# A Helix and a Strand on Pyridoxamine 5'-Phosphate Oxidase: A Study in Side-Chain Choice

This site poses a mixed chemical problem. Part of it is greasy: valines 23, 25, 67 and 99 and isoleucine 79 form a surface that hides best under nonpolar side chains. Around them sit polar and charged groups, including Tyr19, Tyr21, His32, Asp81 and His101, each of which needs a suitable partner. One target strand, running through residues 30 to 35, also offers its backbone for pairing with a strand of the binder.

The target is a bacterial pyridoxamine 5'-phosphate oxidase, an enzyme of vitamin B6 metabolism. The structures and the outcomes described here were all computed, and none was measured in a laboratory.

Target sequence: MSVKVDLDTLADTLGDFSYAYLVTVGDDCRAHTVAIQPVLTGDVFRIGSVGNSTRRNAAAHPDVTLVWPPRETGGYTLIIDGHAAPAEDGLHVTPTGAVLHRPAQPGTPTASGCGDDCVPLGD

Starting binder sequence: MSLRLVAALIIYAAQEVFSPRVLSIRVLAFERISPNEYRLVLDVTVEDDRGRRRRYRLDVRIRTNGNDFEILEAVKEER

Modelled complex:
Amino acid sequence: MSVKVDLDTLADTLGDFSYAYLVTVGDDCRAHTVAIQPVLTGDVFRIGSVGNSTRRNAAAHPDVTLVWPPRETGGYTLIIDGHAAPAEDGLHVTPTGAVLHRPAQPGTPTASGCGDDCVPLGD
Amino acid sequence: MSLRLVAALIIYAAQEVFSPRVLSIRVLAFERISPNEYRLVLDVTVEDDRGRRRRYRLDVRIRTNGNDFEILEAVKEER
């Protein structure tokens, strides 16, 4: 089940979650995921220091995804699409869309696709 | 296939096989075997109980059932 989350209420939704992952895509069209502790300040997530591969990916392919797994089995996953930019303290991500997702919902996700040039795997 | 679906599958696979100390995941292969089944090969870095980084190759098959994920097979090998 996917429930759209209003970006204006995102801070309240984040209270139900603890840790996150940043998903970026490399020039090889492969996803790379790192554990992060993002802080929402105003309308922007501050991520802090990230590794060289993540920084390179985000600079070249700034459409990224943040994922907060549920705290409890069967709970919602928070998925936030965003636009990454370099910052003095590391990496900032401006959210562009957010959903809560839980496996009990029938049907397929209708969210934005990944970068169209990055399908290194067969369908 | 959307980045959202890819992210959900790779994070699910890594967290089900390893402890919650998964530090990074890189996709080596991502194959849709059938409409409801995927094979993933992942390069996963975890932190062990002593704070050491350990690196694994994870080869996993996942069935999707509606929006539910189920690991059918998993083979991990430290690199």
């Amino acid at each position: 089940m996917s429930v759209k989350v209003d970006l204006d209420t995102l801070a309240d939704t984040l209270g139900d979650f603890s840790y996150a992952y940043l998903v970026t895509v490399g020039d090889d069209c492969r996803a790379h995921t790192v554990a992060i502790q993002p802080v929402l300040t105003g309308d922007v997530f501050r991520i802090g220091s990230v590794g060289n591969s993540t920084r390179r990916n985000a600079a070249a392919h700034p459409d990224v995804t943040l994922v907060w797994p549920p705290r409890e089995t069967g709970g919602y996953t928070l998925i936030i699409d965003g636009h990454a930019a370099p910052a003095e303290d590391g990496l900032h991500v401006t959210p562009t869309g957010a959903v809560l997702h839980r496996p009990a919902q029938p049907g397929t996700p209708t969210a934005s696709g990944c970068g169209d040039d990055c399908v290194p795997l067969g369908d | 296939m959307s980045l959202r679906l890819v992210a959900a599958l790779i994070i699910y696979a890594a967290q089900e096989v390893f402890s919650p100390r998964v530090l990074s995941i890189r996709v080596l292969a991502f194959e849709r075997i059938s409409p409801n089944e995927y094979r993933l090969v992942l390069d996963v870095t975890v932190e062990d109980d002593r704070g050491r980084r350990r690196r694994y190759r994870l080869d996993v098959r996942i069935r999707t059932n509606g929006n539910d994920f189920e690991i059918l097979e998993a083979v991990k090998e430290e690199r």

The starting binder, a small protein of 79 residues, approached with three elements. Its first helix placed Leu3, Ala7 and Ile11 against the greasy surface, Arg4 in a salt bridge with the target's Asp81, and Gln15 beside Tyr19 and Tyr21. Its first strand, residues 23 to 28, paired with the target strand. A loop near the end of the chain set Asn67 and Asp68 by the target's His101 and Pro103.

Each variant below was built from the best design so far and compared with it.

## Isoleucine 25 to valine, with aspartate 68 to glutamate

This pair of changes underperformed in silico, so the starting design was kept. Ile25 sat in the binder's strand, pairing through its backbone with the target's Thr33 and packing against it. Asp68, in the loop, lay against Pro103. Both replacements were conservative: valine is a smaller nonpolar residue, and glutamate is a longer acid. The model did not settle on a trustworthy bound arrangement for the variant, so its contacts cannot explain the result.

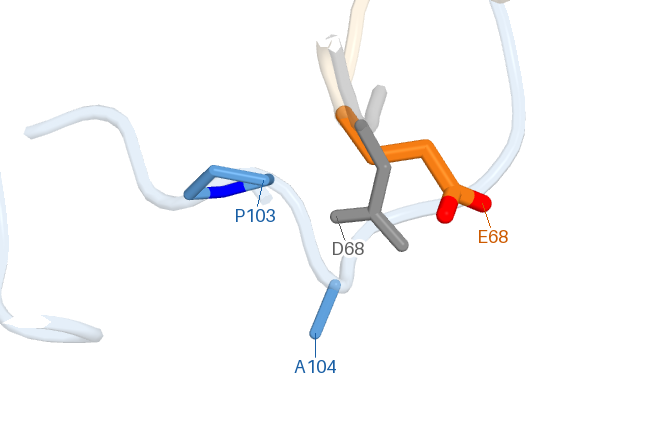
Aspartate 68 to glutamate, laid onto the earlier design's pose, with the old side chain in gray, the new one in orange and the target's Pro103 and Ala104 in blue. Each close-up shows one of several predicted models, with close polar atoms joined by dashes; a bond that most other predictions lack is treated as absent in the text.

## Serine 24 to glutamate, with asparagine 67 to aspartate

The calculation strongly favored this variant, and both changes were carried forward. Ser24, on the binder's strand, had packed only on the target's Val34. Glu24 kept that contact, packed on His32 and hydrogen-bonded to it. In the loop, Asn67 had rested on His101 and Pro103. Asp67 left Pro103 but kept His101, packed on Met1 and used its side chain to hydrogen-bond with Ser2, while its own backbone bonded to His101. The pose shifted too, and Asp68 gained a hydrogen bond to the backbone of Ala104. The new polar contacts probably helped, but the two changes came together and their shares cannot be separated.

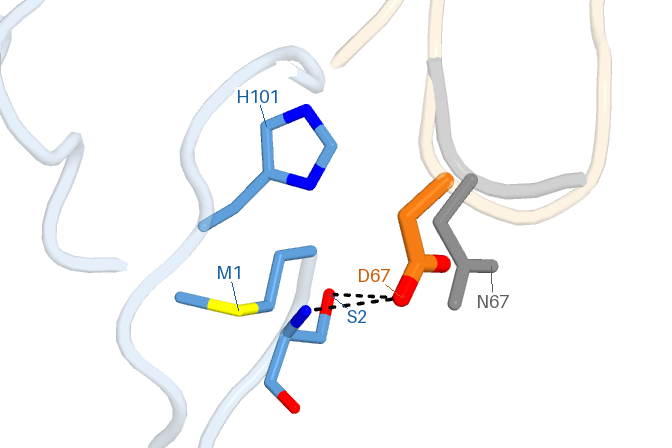
Asparagine 67 to aspartate near the target's Met1, Ser2 and His101, with the old binder laid onto the new pose.

## Glutamine 15 to proline, with leucine 23 to arginine

Tested together, these changes were disfavored by the calculation, and neither was kept. Gln15, on the helix, had hydrogen-bonded to the target's Tyr21; Pro15 made no lasting contact with the target. Arg23 kept the backbone pairing with Ala35 that Leu23 had made. The pose moved, costing Leu3 its contact with Val25 and Ala7 its contacts with Val23 and Thr65, while Tyr12, Pro20 and Phe69 picked up new ones. Proline's side chain cannot hydrogen-bond, which may account for part of the decline, though the arginine was not tested alone.

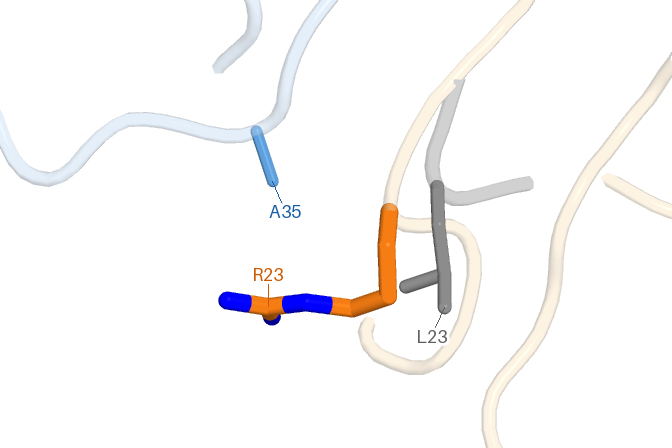
Leucine 23 to arginine beside the target's Ala35.

## Isoleucine 25 to valine, with aspartate 67 to glutamate

This variant ranked below the best design so far, which stood unchanged. Val25 preserved the backbone pairing with the target's Thr33 but lost the side-chain packing on it. Glu67 kept the negative charge on a longer side chain. It hydrogen-bonded to the backbone of Met1 and still bonded to His101 through its own backbone, but the bonds to Ser2 and the packing on His101 were gone. Valine's smaller size plausibly explains the lost packing on Thr33; how much each change contributed remains open.

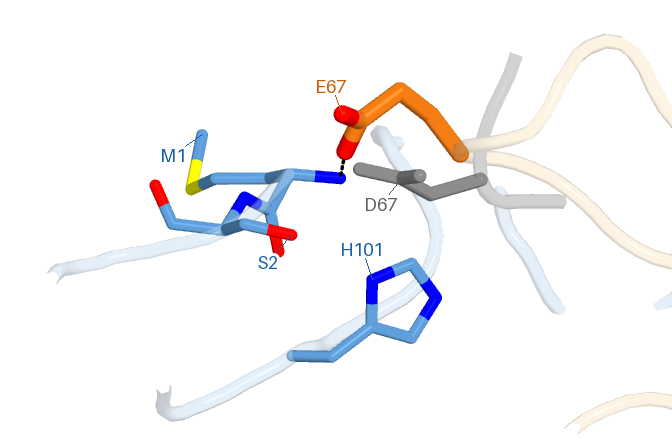
Aspartate 67 to glutamate near the target's Met1, Ser2 and His101.

## Arginine 4 to valine, with leucine 23 to methionine

In silico, the pair underperformed, and the best design so far was retained. Arg4, on the helix, had packed on the target's Ile79 and Val99 while forming a salt bridge with Asp81. Val4 reached only Ile79. Met23 maintained the backbone pairing with Ala35, and Leu3 lost its contact with Val23. An uncharged valine cannot replace a salt bridge, so the loss at position 4 is a likely contributor, although methionine 23 changed at the same time.

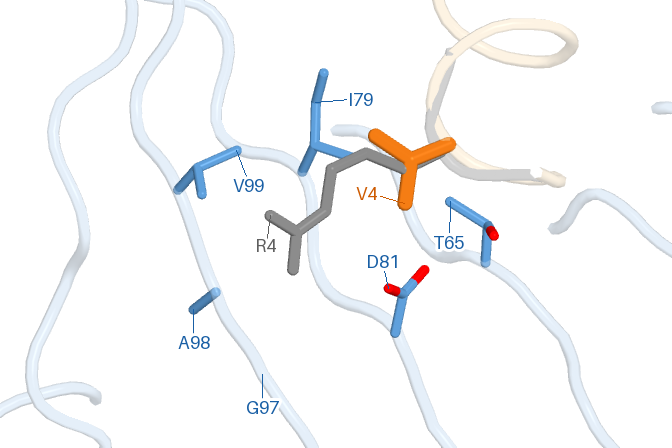
Arginine 4 to valine, with the target's Thr65, Ile79, Asp81, Gly97, Ala98 and Val99.

## Glutamate 24 to lysine

Reversing the charge at this strand position was strongly disfavored by the calculation, and glutamate stayed. Glu24 had hydrogen-bonded to the target's His32 and packed on both His32 and Val34. Lys24 still lay against His32, but the hydrogen bond and the contact with Val34 disappeared. In the loop, Asp68 also lost its bond to the backbone of Ala104. Histidine can itself carry a positive charge, so lysine was probably a poorer neighbor for it than glutamate. Here the change was tested alone, so the drop belongs to position 24.

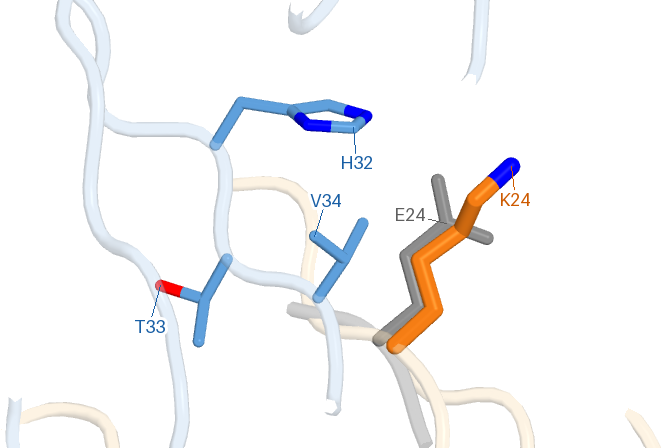
Glutamate 24 to lysine beside the target's His32, Thr33 and Val34.

## Alanine 7 to isoleucine, with aspartate 68 to phenylalanine

The calculation found little to choose between this variant and the best design so far, which was kept. Ile7, on the helix, touched the same target residues as Ala7 had, Val23 and Thr65. Phe68 held no stable contact, whereas Asp68 had packed on Pro103 and Ala104 and bonded to the latter's backbone. The pose shifted, and Leu3 lost Val23, Val25 and Val64. These are mostly losses, so the contacts do not explain why the variant held level.

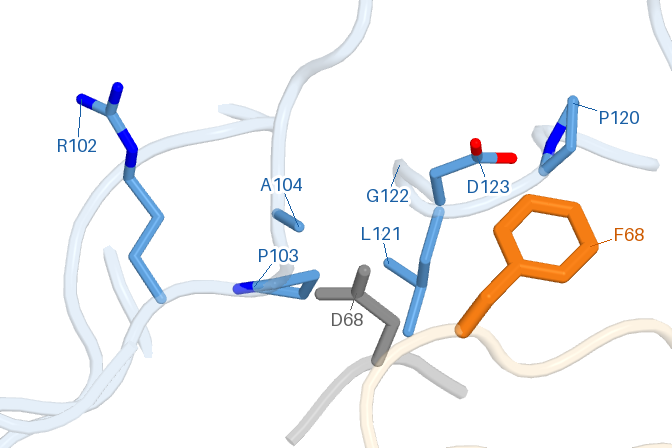
Aspartate 68 to phenylalanine, with the target's Arg102, Pro103, Ala104, Pro120, Leu121, Gly122 and Asp123.

## Alanine 7 to valine

Made alone, this change underperformed in silico, and alanine remained. Val7 packed on the target's Val23 and Thr65, just as Ala7 had. The difference appeared at its neighbor on the helix: Leu3 again lost its contacts with Val23, Val25 and Val64. The larger side chain may have left less room for Leu3 to settle, but the isoleucine variant lost the same contacts without ranking lower, so this reading is tentative.

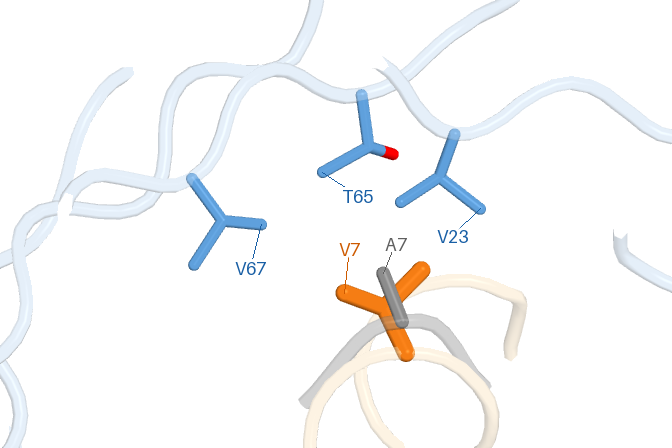
Alanine 7 to valine beside the target's Val23, Thr65 and Val67.

## Arginine 26 to leucine

A large predicted loss followed this change, and arginine was retained. Arg26 sat on the binder's strand, packed against the target's His32. Leu26 packed there as well, and the only recorded loss was Ala7's contact with Thr65, over on the helix. The change removed a positive charge, but the contacts do not show why that should cost so much.

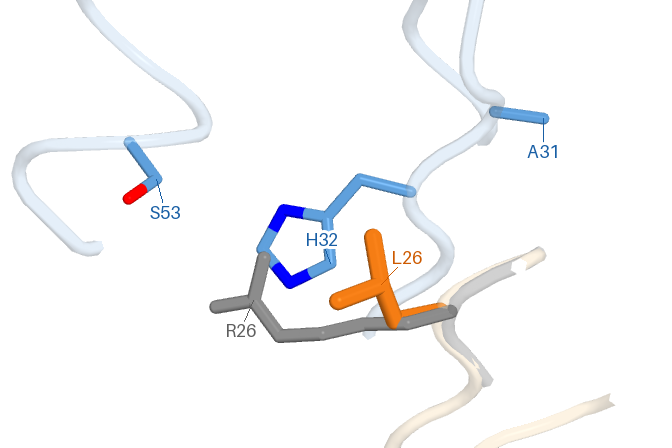
Arginine 26 to leucine, with the target's Ala31, His32 and Ser53.

## Glutamine 15 to glutamate

The calculation strongly favored this change, and it was carried forward. Gln15, near the end of the contacting stretch of helix, had made one hydrogen bond, to the target's Tyr21. Glu15 bonded to both Tyr19 and Tyr21 and packed on them and on Pro69. There were small costs: Val22 lost a backbone hydrogen bond to Tyr21, and Asp68 lost its packing on Ala104. A charged carboxylate generally makes stronger hydrogen bonds than a neutral amide, which probably suits this pair of tyrosines. The two side chains are nearly the same size, and no other change was present.

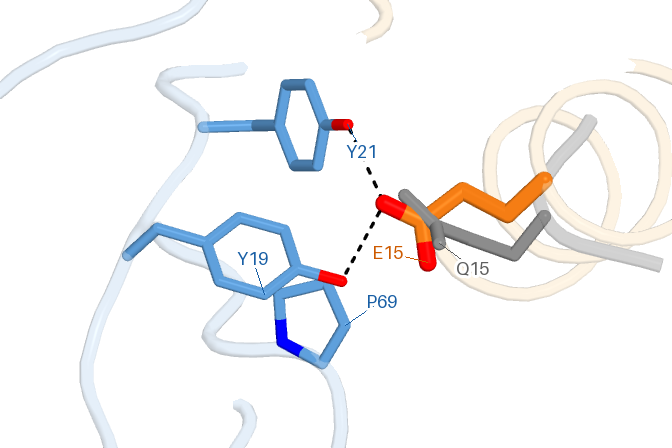
Glutamine 15 to glutamate beside the target's Tyr19, Tyr21 and Pro69.

## Glutamate 15 to lysine, with aspartate 68 to asparagine

Together these changes fared far worse in the calculation, and neither was kept. Lys15 held on to Pro69 but lost every contact with the target's Tyr19 and Tyr21. Asn68 bonded to the backbone of Ala104, where Asp68 had been packing on Pro103, and Val22 recovered its backbone bond to Tyr21. Replacing the negative charge at position 15 with a positive one probably cost the tyrosine contacts, though asparagine 68 might also have played a part.

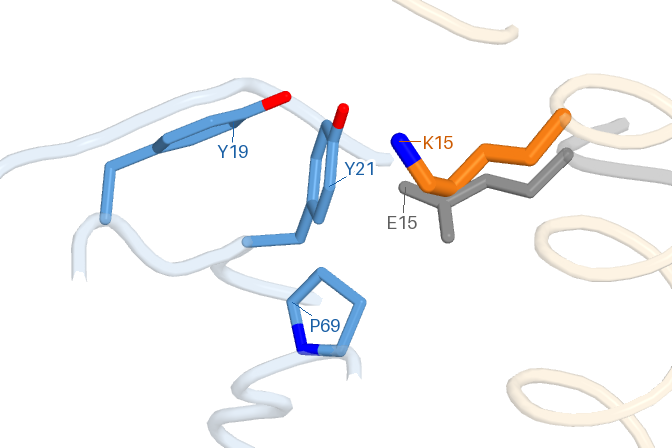
Glutamate 15 to lysine beside the target's Tyr19, Tyr21 and Pro69.

## Arginine 4 to glutamate, with valine 27 to tyrosine

This variant was strongly disfavored by the calculation, leaving the best design so far in place. Arg4 had paired with the target's Asp81; Glu4 put a second negative charge close to it, keeping the contact with Ile79 and losing the one with Val99. On the strand, Tyr27 packed on Arg30 as well as Ala31, and its backbone paired with Ala31. Since the strand gained contacts, repulsion between like charges at position 4 is the likelier reason, though the changes were not separated.

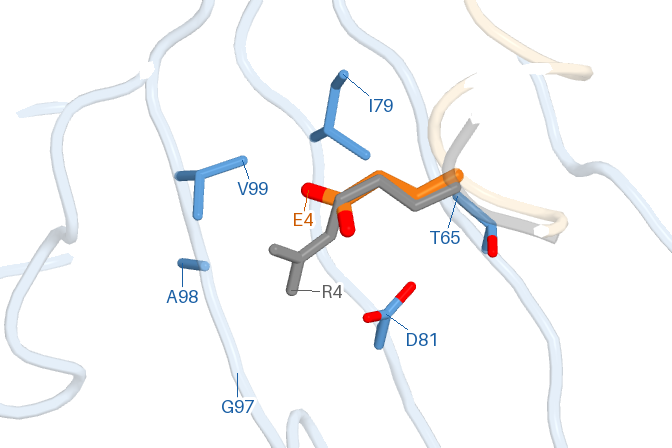
Arginine 4 to glutamate, with the target's Thr65, Ile79, Asp81, Gly97, Ala98 and Val99.

## Alanine 8 to methionine, with proline 35 to arginine

This pair outperformed the best design so far in silico, and both changes were carried forward. Ala8, on the helix, had only grazed the target's Ile79. Met8 packed on Ile79 and His101. Position 35 lies in a loop that had no lasting contact with the target either before or after the change. Asp68 lost its packing on Pro103. Methionine's longer nonpolar side chain offers a reasonable explanation for the gain, but arginine 35 cannot be ruled out as a contributor.

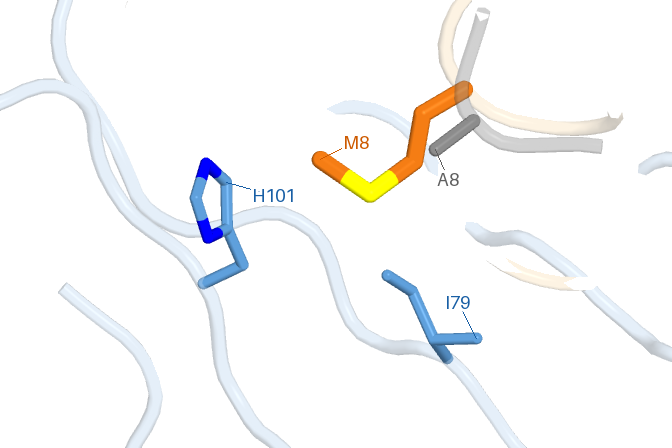
Alanine 8 to methionine beside the target's Ile79 and His101.

## Aspartate 68 to asparagine, with phenylalanine 69 to arginine

The predicted ranking hardly moved, and the best design so far was kept. Asn68 retained the hydrogen bond to the backbone of the target's Ala104 but not the packing on it. Phe69 had just grazed His101, and Arg69 found no stable partner. Asp67 also lost its backbone bond to His101. Keeping the bond to Ala104 may have helped the variant hold level.

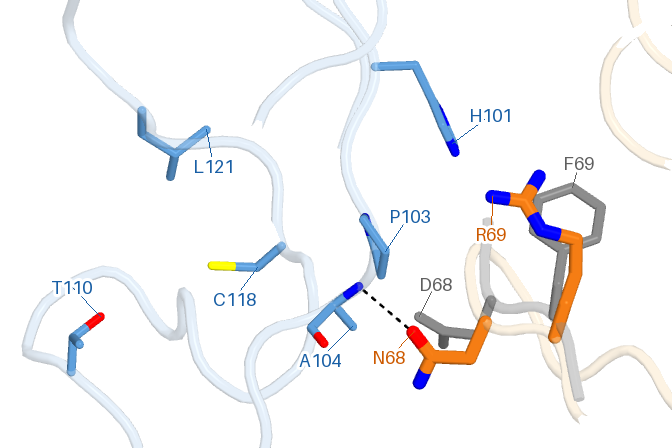
Aspartate 68 to asparagine and phenylalanine 69 to arginine, with the target's His101, Pro103, Ala104, Thr110, Cys118 and Leu121.

## Leucine 23 to tryptophan, with leucine 28 to glutamate

These strand changes left the predicted ranking about where it was, and neither was adopted. Trp23 kept the backbone pairing with the target's Ala35 and added packing on it. Glu28 kept the backbone hydrogen bond to Arg30. Both positions met the target mainly through their backbones, which probably explains why new side chains mattered little.

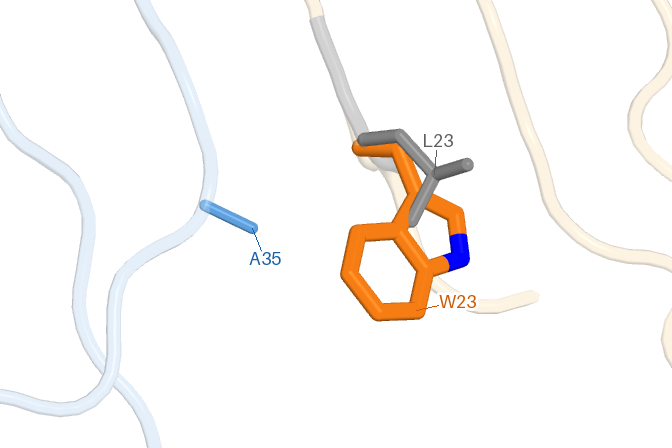
Leucine 23 to tryptophan beside the target's Ala35.

## Methionine 8 to glutamate, with phenylalanine 69 to methionine

The calculation rated this variant about equal to the best design so far, which remained in place. Glu8 packed on the target's Ile79 and His101, as Met8 had, and added a hydrogen bond to His101. Met69 made no lasting contact, and Asp67 lost its backbone bond to His101. The new bond may have offset the lost one.

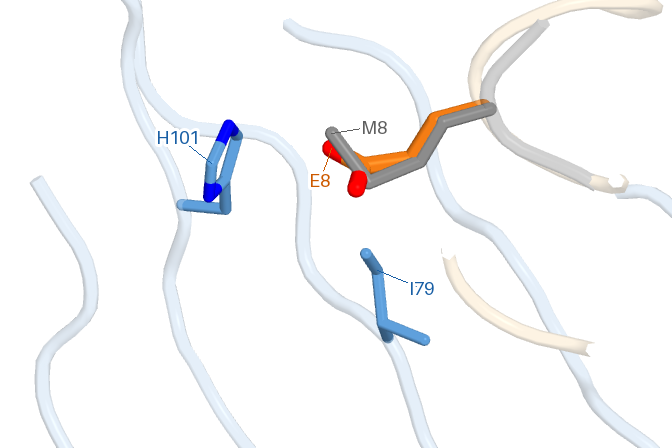
Methionine 8 to glutamate beside the target's Ile79 and His101.

## Isoleucine 11 to valine, with asparagine 65 to glutamate

No clear difference emerged in silico, and the best design so far was kept. Ile11, on the helix, had packed on the target's Tyr21, Thr33 and Val67; the smaller Val11 lost Thr33. Position 65 had no stable contact before or after. Ala7 gained Thr65 while Leu3 lost Val23, a modest exchange consistent with a level result.

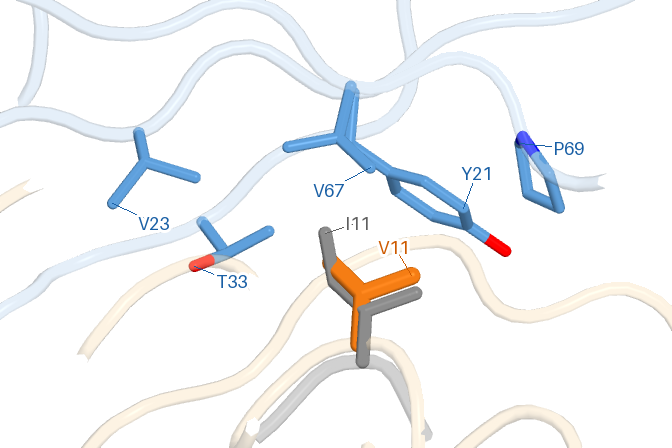
Isoleucine 11 to valine, with the target's Tyr21, Val23, Thr33, Val67 and Pro69.

## The best design overall

The design left standing carried glutamate 24, aspartate 67, glutamate 15, methionine 8 and arginine 35. The calculation strongly favored it over the starting binder.

Final binder sequence: MSLRLVAMLIIYAAEEVFSPRVLEIRVLAFERISRNEYRLVLDVTVEDDRGRRRRYRLDVRIRTNGDDFEILEAVKEER

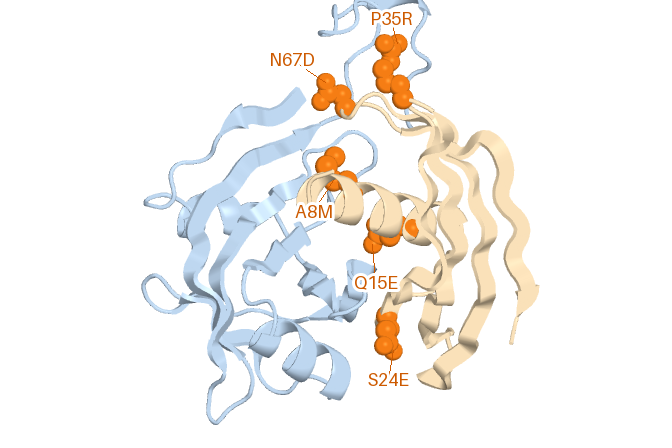
The whole final complex, with the target in pale blue, the binder in pale orange and the side chains that differ from the start as orange spheres.

## What this target wants from a binder

The predictions favor a helix whose charges answer those of the target. Position 15 has the clearest case: glutamate, beside Tyr19 and Tyr21, was strongly preferred to glutamine, and the variant with lysine there fell far behind. At position 4, arginine pairs with Asp81. Both variants that removed it lost ground, the acidic one heavily, though each carried a second change.

Between those charges, the helix needs nonpolar side chains that fit. Leu3 covers the valines, and a small alanine at position 7 is the safer choice, since valine alone was disfavored. Position 8 favors a side chain long enough to reach Ile79 and His101; methionine and glutamate ranked about equally in the combinations tried. Position 11 seems to accept isoleucine or valine.

On the strand, the backbone pairing matters, and the side chains beside His32 matter as well. Glutamate at 24 was strongly preferred to lysine, and arginine at 26 to leucine, although the contacts do not explain the second preference. Isoleucine at 25 is the cautious choice, because both variants with valine ranked lower, each alongside another change. Position 23 looks more tolerant: tryptophan held level, while arginine and methionine appeared only in weaker pairs.

In the loop, aspartate at 67 suits the region around Met1, Ser2 and His101. It arrived in a much-improved pair, and the longer glutamate appeared in a weaker one. Position 68 gave mixed results that never isolated it, so its bond to Ala104 is best treated as useful but unproven.

What the predictions advise against is a positive charge facing His32 or the two tyrosines, a negative charge facing Asp81, and added bulk at position 7 without checking that Leu3 keeps its place.